# Side-chain changes in a nanobody against a YgjP-like metallopeptidase domain

The target is a YgjP-like metallopeptidase domain-containing protein from the Parcubacteria group.

Target sequence: MNMKRRKRFCNSYKELAINFADNRIKYFNSFYNFKINRIAIKNTSTRWGSCSSKKNLNFNYKIIFLKPKLADYLIVHELCHLGELNHSKRFWALVKQTIPDYGIINKELRRIPVKNV

Starting nanobody, numbered sequentially along the chain: EVQLVESGGGLVQPGGSLTLSCAASGFAVSTASFAWYRQAPGKKRELVAGITPGGIPFYMDSVKGRFTISRDNAKNSVYLQMNSLRAEDTAVYYCAALRDDGKFRMYWGQGTLVTVSS

Here is the predicted structure of the unmutated complex.
């Protein structure tokens, strides 16, 4: 594989992941109406996603390889941090609005470290 | 060994419909993300639609509501149903597969021409 193929592959990979994330965020945010500053794709070995106090959402590119329920849960999890930064009862009430079985899904996701995907 | 072969392109009138097919060999389509890209004369190749290994489709705003990407694991194929076609949809359409093999490899077909003209 030559260098030109590798560079195009990397660009297309990020493009696929960001457009997937944007599409799912638009769908779920229609239920919450949170303000989002930025959505970004990251390549880290440790995190599936994050939400900053500046309303920046970050997702690992590997979310496109997760089962649909796991990927959507990750999207909703970070989106709901725009309403509640800590994992309080309020935070989980927000998640439950669109992912009522989040407890089961969260347990399944904990068994799938980012580096193992 | 890994091969993607597009088919279904052709000449169609504005408002018409067309189905593109992408037959994959050398791997199971369920293990990869697939995307349709297009390139109009004098323009950069652009993403049109994609589908994750888990089967979740996503679309660029310019085609949302008109195009549908789908996957048939039994036929090892990916499709793009294009409805309400417009002149600006004229392009060479490429099927692409992204496999997470640790090397971020993308595989491309040779493309199929879609011309929307009255």
């Amino acid at each position: 594989m030559n260098m030109k193929r590798r560079k195009r592959f990397c660009n297309s990979y990020k493009e696929l992941a960001i457009n997937f994330a944007d599409n799912r965020i638009k769908y779920f945010n229609s239920f919450y109406n949170f303000k989002i500053n930025r959505i970004a794709i990251k390549n880290t070995s440790t995190r599936w996603g994050s939400c900053s106090s500046k309303k920046n959402l970050n997702f690992n590119y590997k979310i496109i390889f997760l089962k649909p329920k796991l990927a959507d849960y990750l999207i909703v999890h970070e989106l709901c941090h725009l309403g509640e930064l800590n994992h309080s009862k309020r935070f989980w009430a927000l998640v439950k609005q669109t992912i009522p079985d989040y407890g089961i899904i969260n347990k399944e996701l904990r068994r799938i470290p980012v580096k193992n995907v | 060994e890994v091969q993607l072969v597009e088919s279904g392109g052709g000449l169609v009138q504005p408002g018409g419909s067309l189905t593109l097919s992408c037959a994959a060999s050398g791997f199971a389509v369920s293990t990869a993300s697939f995307a349709w890209y297009r390139q109009a004369p004098g323009k950069k190749r652009e993403l049109v639609a994609g589908i994750t290994p888990g089967g979740i489709p996503f679309y660029m705003d310019s085609v949302k509501g008109r195009f549908t990407i789908s996957r048939d694991n039994a036929k090892n194929s990916v499709y793009l149903q294009m409805n309400s076609l417009r002149a600006e949809d004229t392009a060479v359409y490429y099927c692409a597969a992204l496999r997470d093999d640790g090397k971020f490899r993308m595989y491309w077909g040779q493309g199929t021409l879609v011309t929307v003209s009255s």

All structures and binding outcomes here are computed predictions, not measurements.

## Round 1: Ile56Val

Changing Ile56 to valine in the binder's CDR2 loop is predicted to destabilize the complex. The isoleucine rests against the target's Phe20 and Pro68, whereas the valine variant cannot be placed with confidence. Valine is one carbon shorter and may fill this nonpolar patch less well. The starting design remains the current lead.

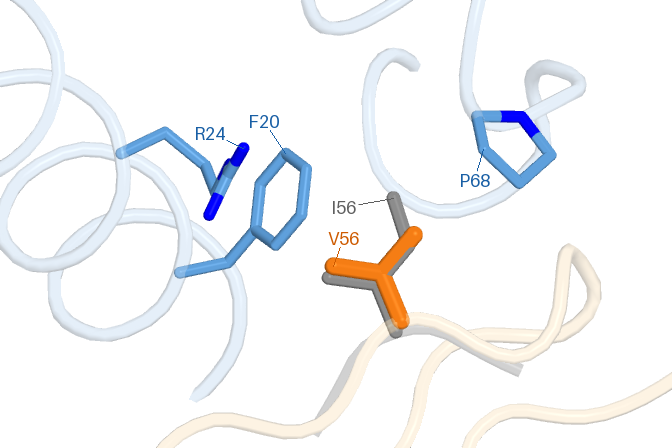
Ile56Val beside target Phe20, Arg24 and Pro68, with the old side chain in gray, the new one in orange and target residues in blue. The close-ups each come from a single predicted structure, whose polar contacts are dashed; some don't hold up in repeat predictions, and the text doesn't count them.

## Round 2: Arg105Phe

With Arg105Phe in CDR3, predicted affinity holds about level. Arginine lies against the target's Phe9, while the new ring only grazes Phe9 and Arg5. An aromatic neighbor evidently does not guarantee useful stacking, and the change is not kept.

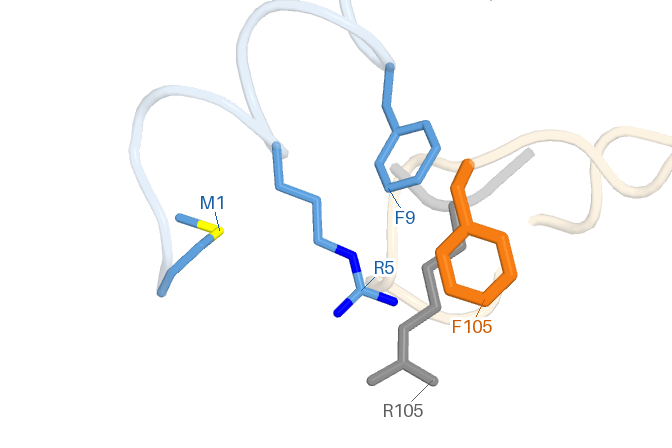
Arg105Phe with target Met1, Arg5 and Phe9.

## Round 3: Arg105Ala

Trimming the same residue to alanine leaves predicted affinity essentially unchanged. The contact with target Phe9 disappears, and binder Arg99 gains a backbone hydrogen bond to target Tyr13. These may offset each other, or side chain 105 may simply contribute little. Arg105 stays.

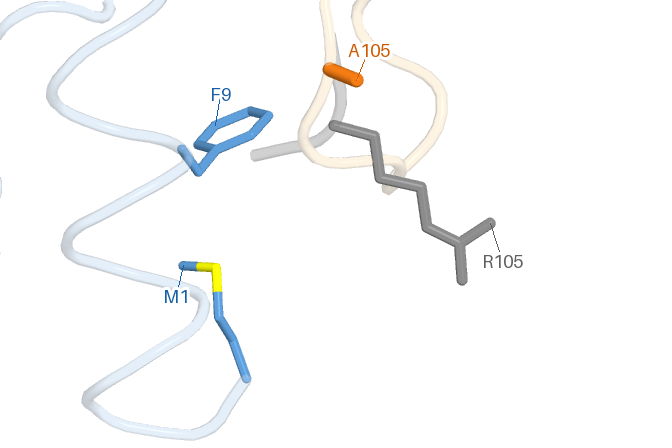
Arg105Ala with target Met1 and Phe9.

## Round 4: Ala35Trp

Predicted affinity falls sharply with Ala35Trp in CDR1. Alanine just reaches the target's Leu16, and the tryptophan variant has no reliable binding geometry. Where a methyl group already meets the target, there is probably no room for a double ring. The current lead keeps alanine.

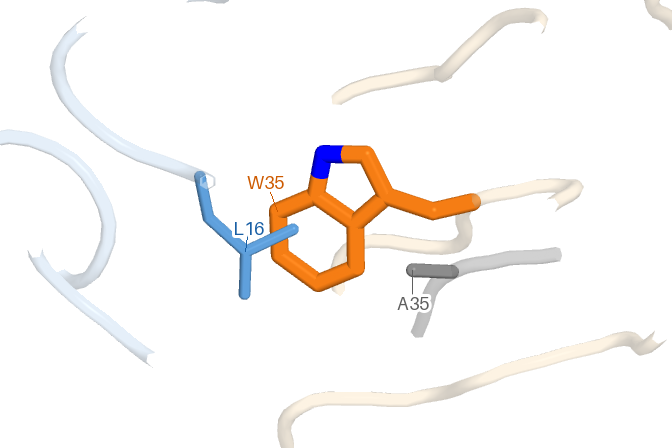
Ala35Trp next to target Leu16.

## Round 5: Tyr59Leu

Tyr59Leu, in CDR2, is predicted to destabilize the complex and is dropped. The tyrosine makes only glancing contact with the target's Asn23, and the variant's position on the target is uncertain. So light a contact does not explain the loss.

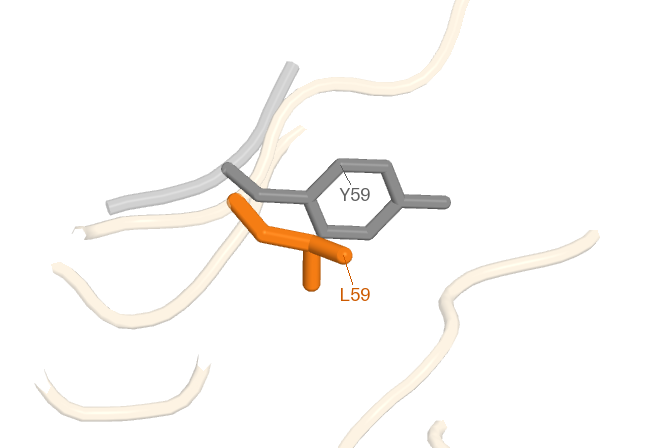
Tyr59Leu, with no target residue near enough to be drawn.

## Round 6: Ile56Glu

Replacing binder Ile56 with glutamate brings a large fall in predicted affinity. No dependable bound arrangement emerges, but the change would put a charge where isoleucine covers the target's Phe20 and Pro68. Stripping water from a carboxylate against nonpolar groups is costly, which may be why glutamate fares so poorly. Ile56 is retained.

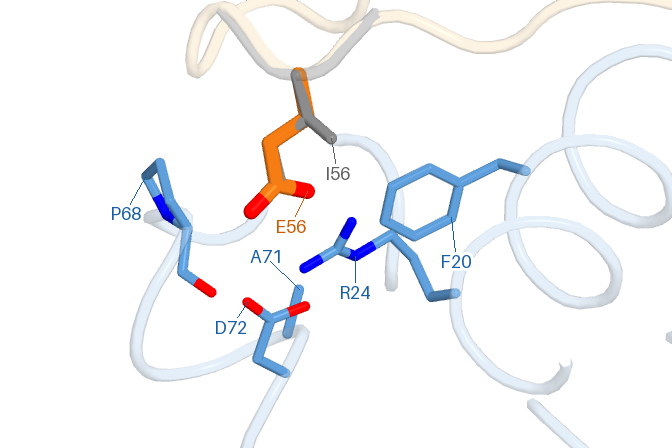
The Ile56Glu variant laid onto the earlier design's pose, with target Phe20, Arg24, Pro68, Ala71 and Asp72.

## Round 7: Pro53Val

Pro53Val, in CDR2, is predicted to stabilize the complex. Valine preserves proline's contact with the target's Phe65 and adds a hydrogen bond between its own backbone and that of target Ile64.

Proline's ring leaves its backbone nitrogen without a hydrogen to donate. Valine supplies one while remaining nonpolar, a plausible source of the gain. This variant becomes the current lead.

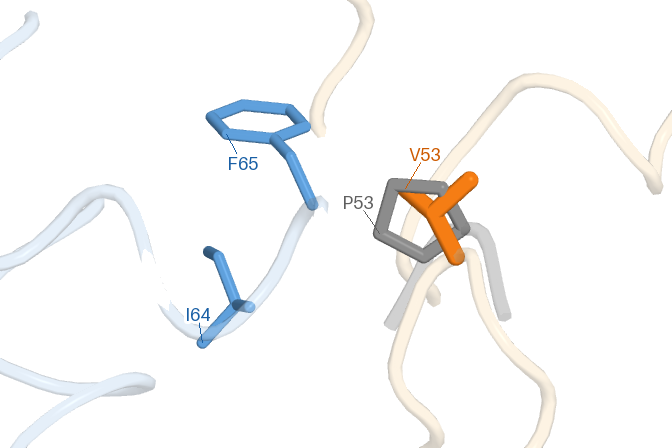
Pro53Val with target Ile64 and Phe65.

## Round 8: Ser33Val

Predicted affinity rises sharply when Ser33 in CDR1 becomes valine. The small, polar serine only skims the target's Leu16 and Ile64, whereas valine nestles against Ile64 and Phe65. Its two methyl groups probably bury more of the hydrophobic surface that binder Val53 also engages. The current lead now carries both valines.

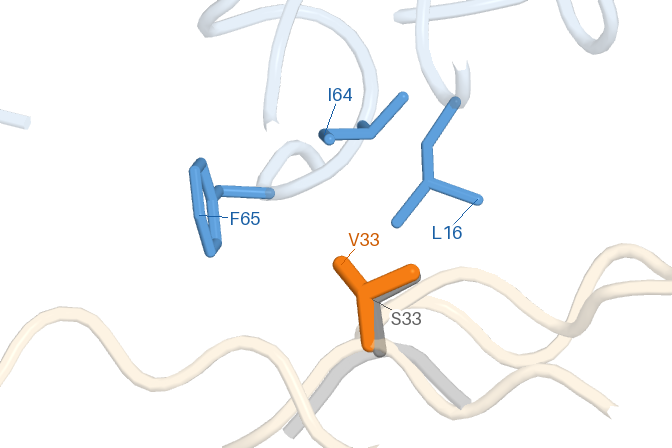
Ser33Val with target Leu16, Ile64 and Phe65.

## Round 9: Thr52Leu

The CDR2 change Thr52Leu is predicted to destabilize the complex severely. Leucine meets the same target residues as threonine, Phe20 and Ile64, but its neighbors suffer. Binder Val53 loses both its backbone bond to Ile64 and its contact with Phe65, and binder Tyr59 loses a backbone hydrogen bond to target Asn23.

The larger side chain seems to wedge the loop away, and a new contact between binder Phe104 and target Tyr61 does not compensate. Thr52 stays.

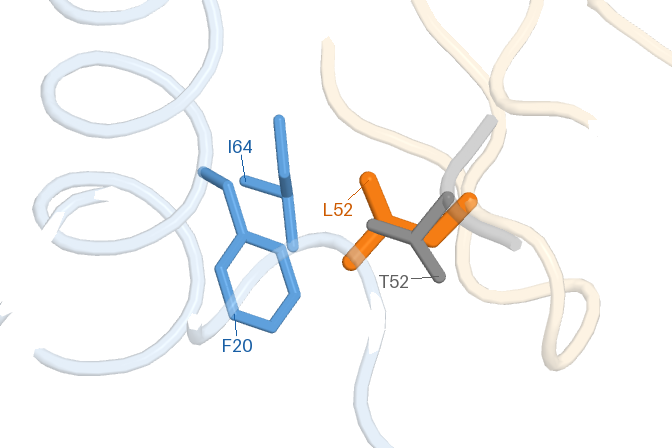
Thr52Leu with target Phe20 and Ile64.

## Round 10: Tyr59Val

Predicted affinity hardly moves with Tyr59Val. The backbone hydrogen bond to target Asn23 fades to a light touch, and the binder's framework Tyr37 stops packing against target Glu15. Neither contact appears decisive in this design, but with nothing gained, the change is set aside.

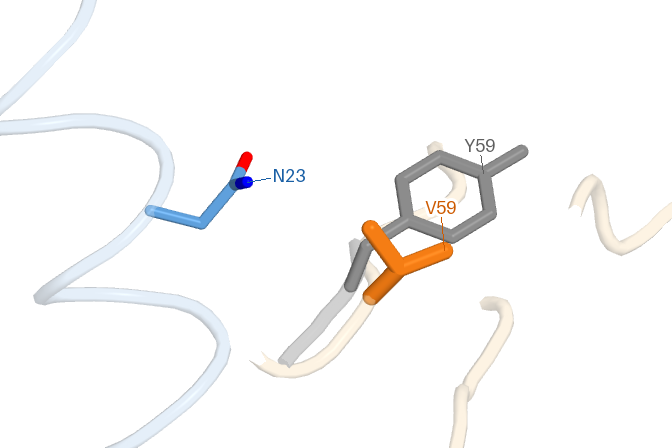
Tyr59Val beside target Asn23.

## Round 11: Phe104Leu

Swapping Phe104 in CDR3 for leucine is predicted to stabilize the complex. Phenylalanine leans on the target's Phe9, while leucine settles among the target's Tyr13, Tyr61 and Phe65. Binder Asp100 gives up its own contact with Phe65.

A compact, branched side chain may fit this aromatic cluster better than a flat ring does. Leu104 joins Val33 and Val53 in the current lead.

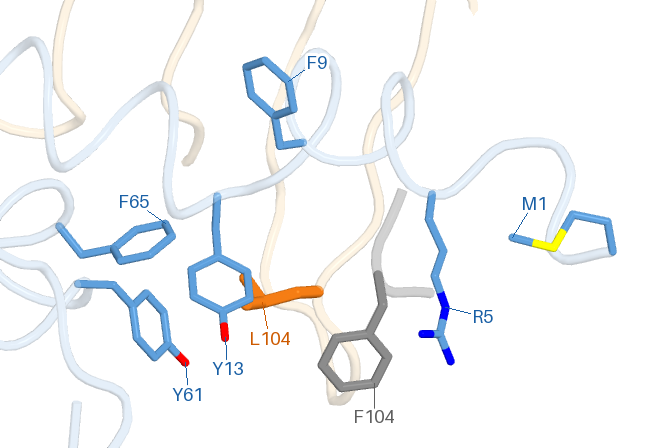
Phe104Leu with target residues including Phe9, Tyr13, Tyr61 and Phe65.

## Round 12: Gly54Asp

With Gly54Asp in CDR2, predicted affinity falls steeply. Glycine lightly brushes the target's Ile64, Leu66 and Pro68. Aspartate presses against target Lys67 and Pro68 and even forms a salt bridge with the lysine, while binder Met106 gains contact with target Ser12.

However, binder Val53 loses its backbone bond to Ile64, and binder Leu104 parts from target Phe65. Those interactions are probably worth more than the new charge pair. Glycine is kept.

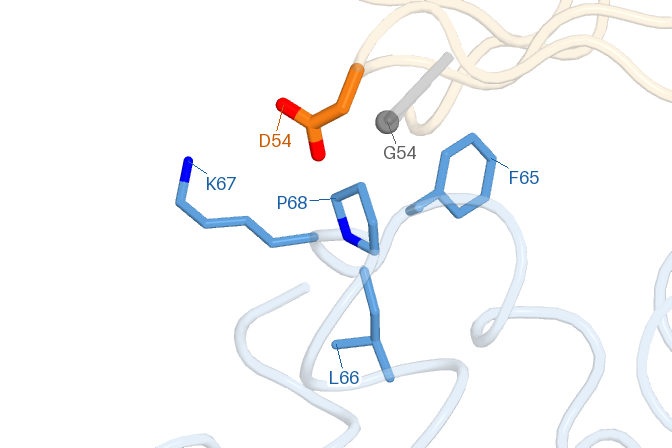
Gly54Asp with target Phe65, Leu66, Lys67 and Pro68.

## Round 13: Met106Pro

Met106Pro, in CDR3, is predicted to destabilize the complex. Methionine sits against the target's Leu16, but proline meets Ser12 instead, and the binder shifts. Binder Ala35, Arg99 and Asp100 pick up contacts with target Leu16, Tyr13 and Phe65, respectively.

In exchange, the binder loses Asp61's salt bridge to Lys26, Tyr59's backbone bond to Asn23 and Leu98's contact with Phe65. Proline's constrained backbone may force this less favorable seating. The current lead stands.

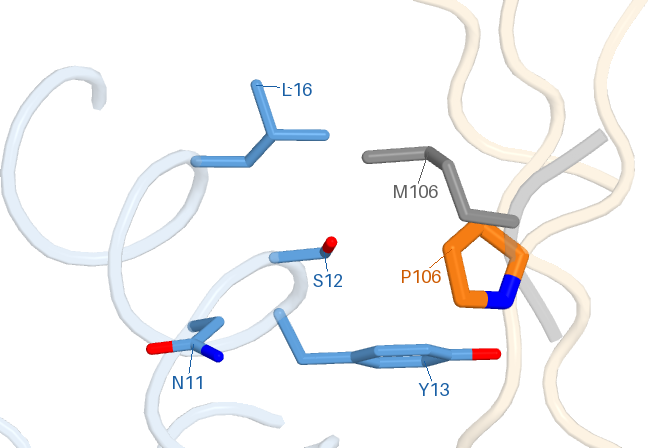
Met106Pro with target Asn11, Ser12, Tyr13 and Leu16.

## Round 14: Ile56Leu

Ile56Leu makes no appreciable difference to predicted affinity. Leucine covers the target's Phe20 and Pro68 just as isoleucine does. Taken with the valine and glutamate results, this suggests that nonpolar bulk matters more here than where the side chain branches. Isoleucine is carried forward.

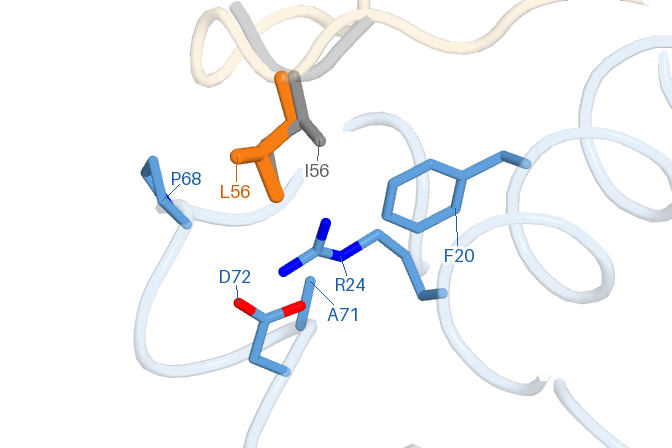
Ile56Leu with target Phe20, Arg24, Pro68, Ala71 and Asp72.

## Round 15: Gly54Arg

Arginine in place of binder Gly54 is predicted to destabilize the complex greatly. It lies along the target's Leu66, Lys67 and Pro68, a stretch that glycine hardly touches. As with aspartate, binder Met106 gains target Ser12 while binder Leu104 loses target Phe65.

Because opposite charges both fare badly, the likelier problem is adding bulk here or losing glycine's backbone freedom. Gly54 remains.

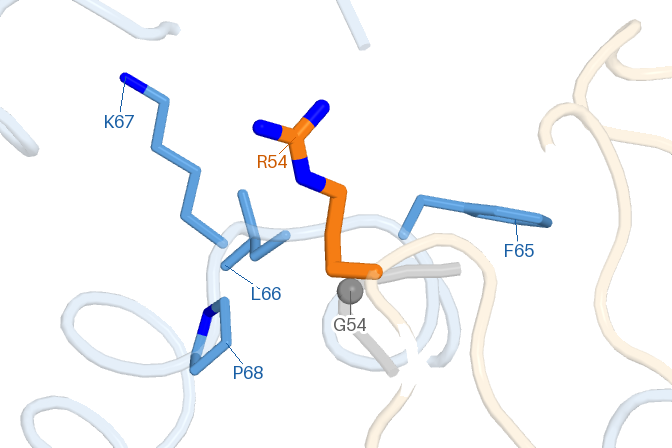
Gly54Arg with target Phe65, Leu66, Lys67 and Pro68.

## Round 16: Tyr59Leu

Made on the current lead, Tyr59Leu leaves predicted affinity about where it was and is not adopted. The backbone bond to target Asn23 gives way to a marginal contact, and binder Met106 picks up target Ser12.

The same change lowers predicted affinity in round 5. Perhaps the interface has since become secure enough to absorb it, a reminder that a change's effect depends on the surrounding sequence.

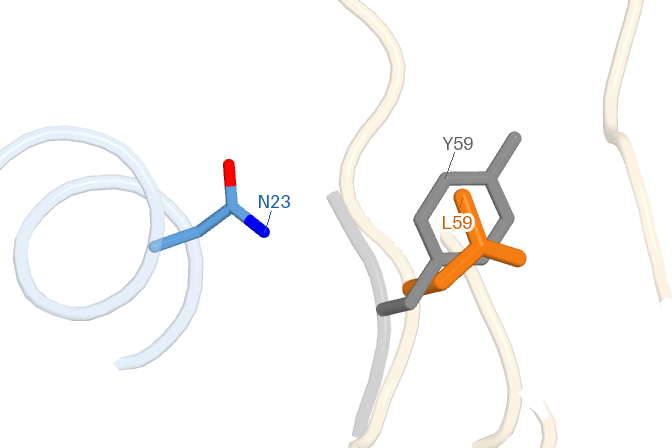
Tyr59Leu beside target Asn23.

## The final design

The best design combines Ser33Val, Pro53Val and Phe104Leu. Its predicted affinity is far above that of the starting nanobody, and its interface is modelled with confidence.

Final sequence: EVQLVESGGGLVQPGGSLTLSCAASGFAVSTAVFAWYRQAPGKKRELVAGITVGGIPFYMDSVKGRFTISRDNAKNSVYLQMNSLRAEDTAVYYCAALRDDGKLRMYWGQGTLVTVSS

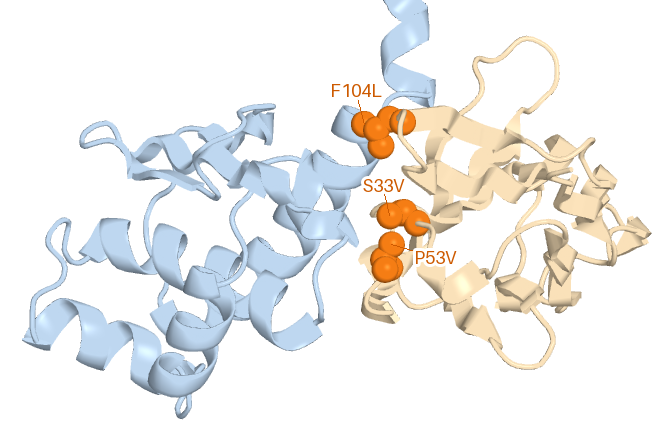
The whole final complex, with the target in pale blue, the binder in pale orange and side chains that differ from the start as orange spheres.

## What this target wants from a binder

The predictions favor modestly sized, branched hydrophobic side chains around the target's Ile64 and Phe65. Binder Val33 touches both, Val53 pairs its Phe65 contact with a backbone bond to Ile64, and Leu104 fits among target Tyr13, Tyr61 and Phe65. Binder position 56 does best with isoleucine or leucine against target Phe20 and Pro68.

Along the target helix from Tyr13 to Lys26, the binder's Leu47, Phe58, Met60, Leu98 and Met106 provide packing. Its Tyr37 hydrogen-bonds to Glu15, and its Asp61 pairs with Lys26. Of these binder residues only Met106 is varied, so the others' importance is inferred from the modelled structure. Binder position 105 tolerates both replacements tried, as does position 59 in the improved designs.

The predictions disfavor extra bulk at binder Ala35 and Thr52, a charged residue in place of Gly54, a shorter or acidic side chain at 56, and proline at 106. Above all, they favor preserving the close fit around the target's Ile64 and Phe65, even over a new salt bridge nearby.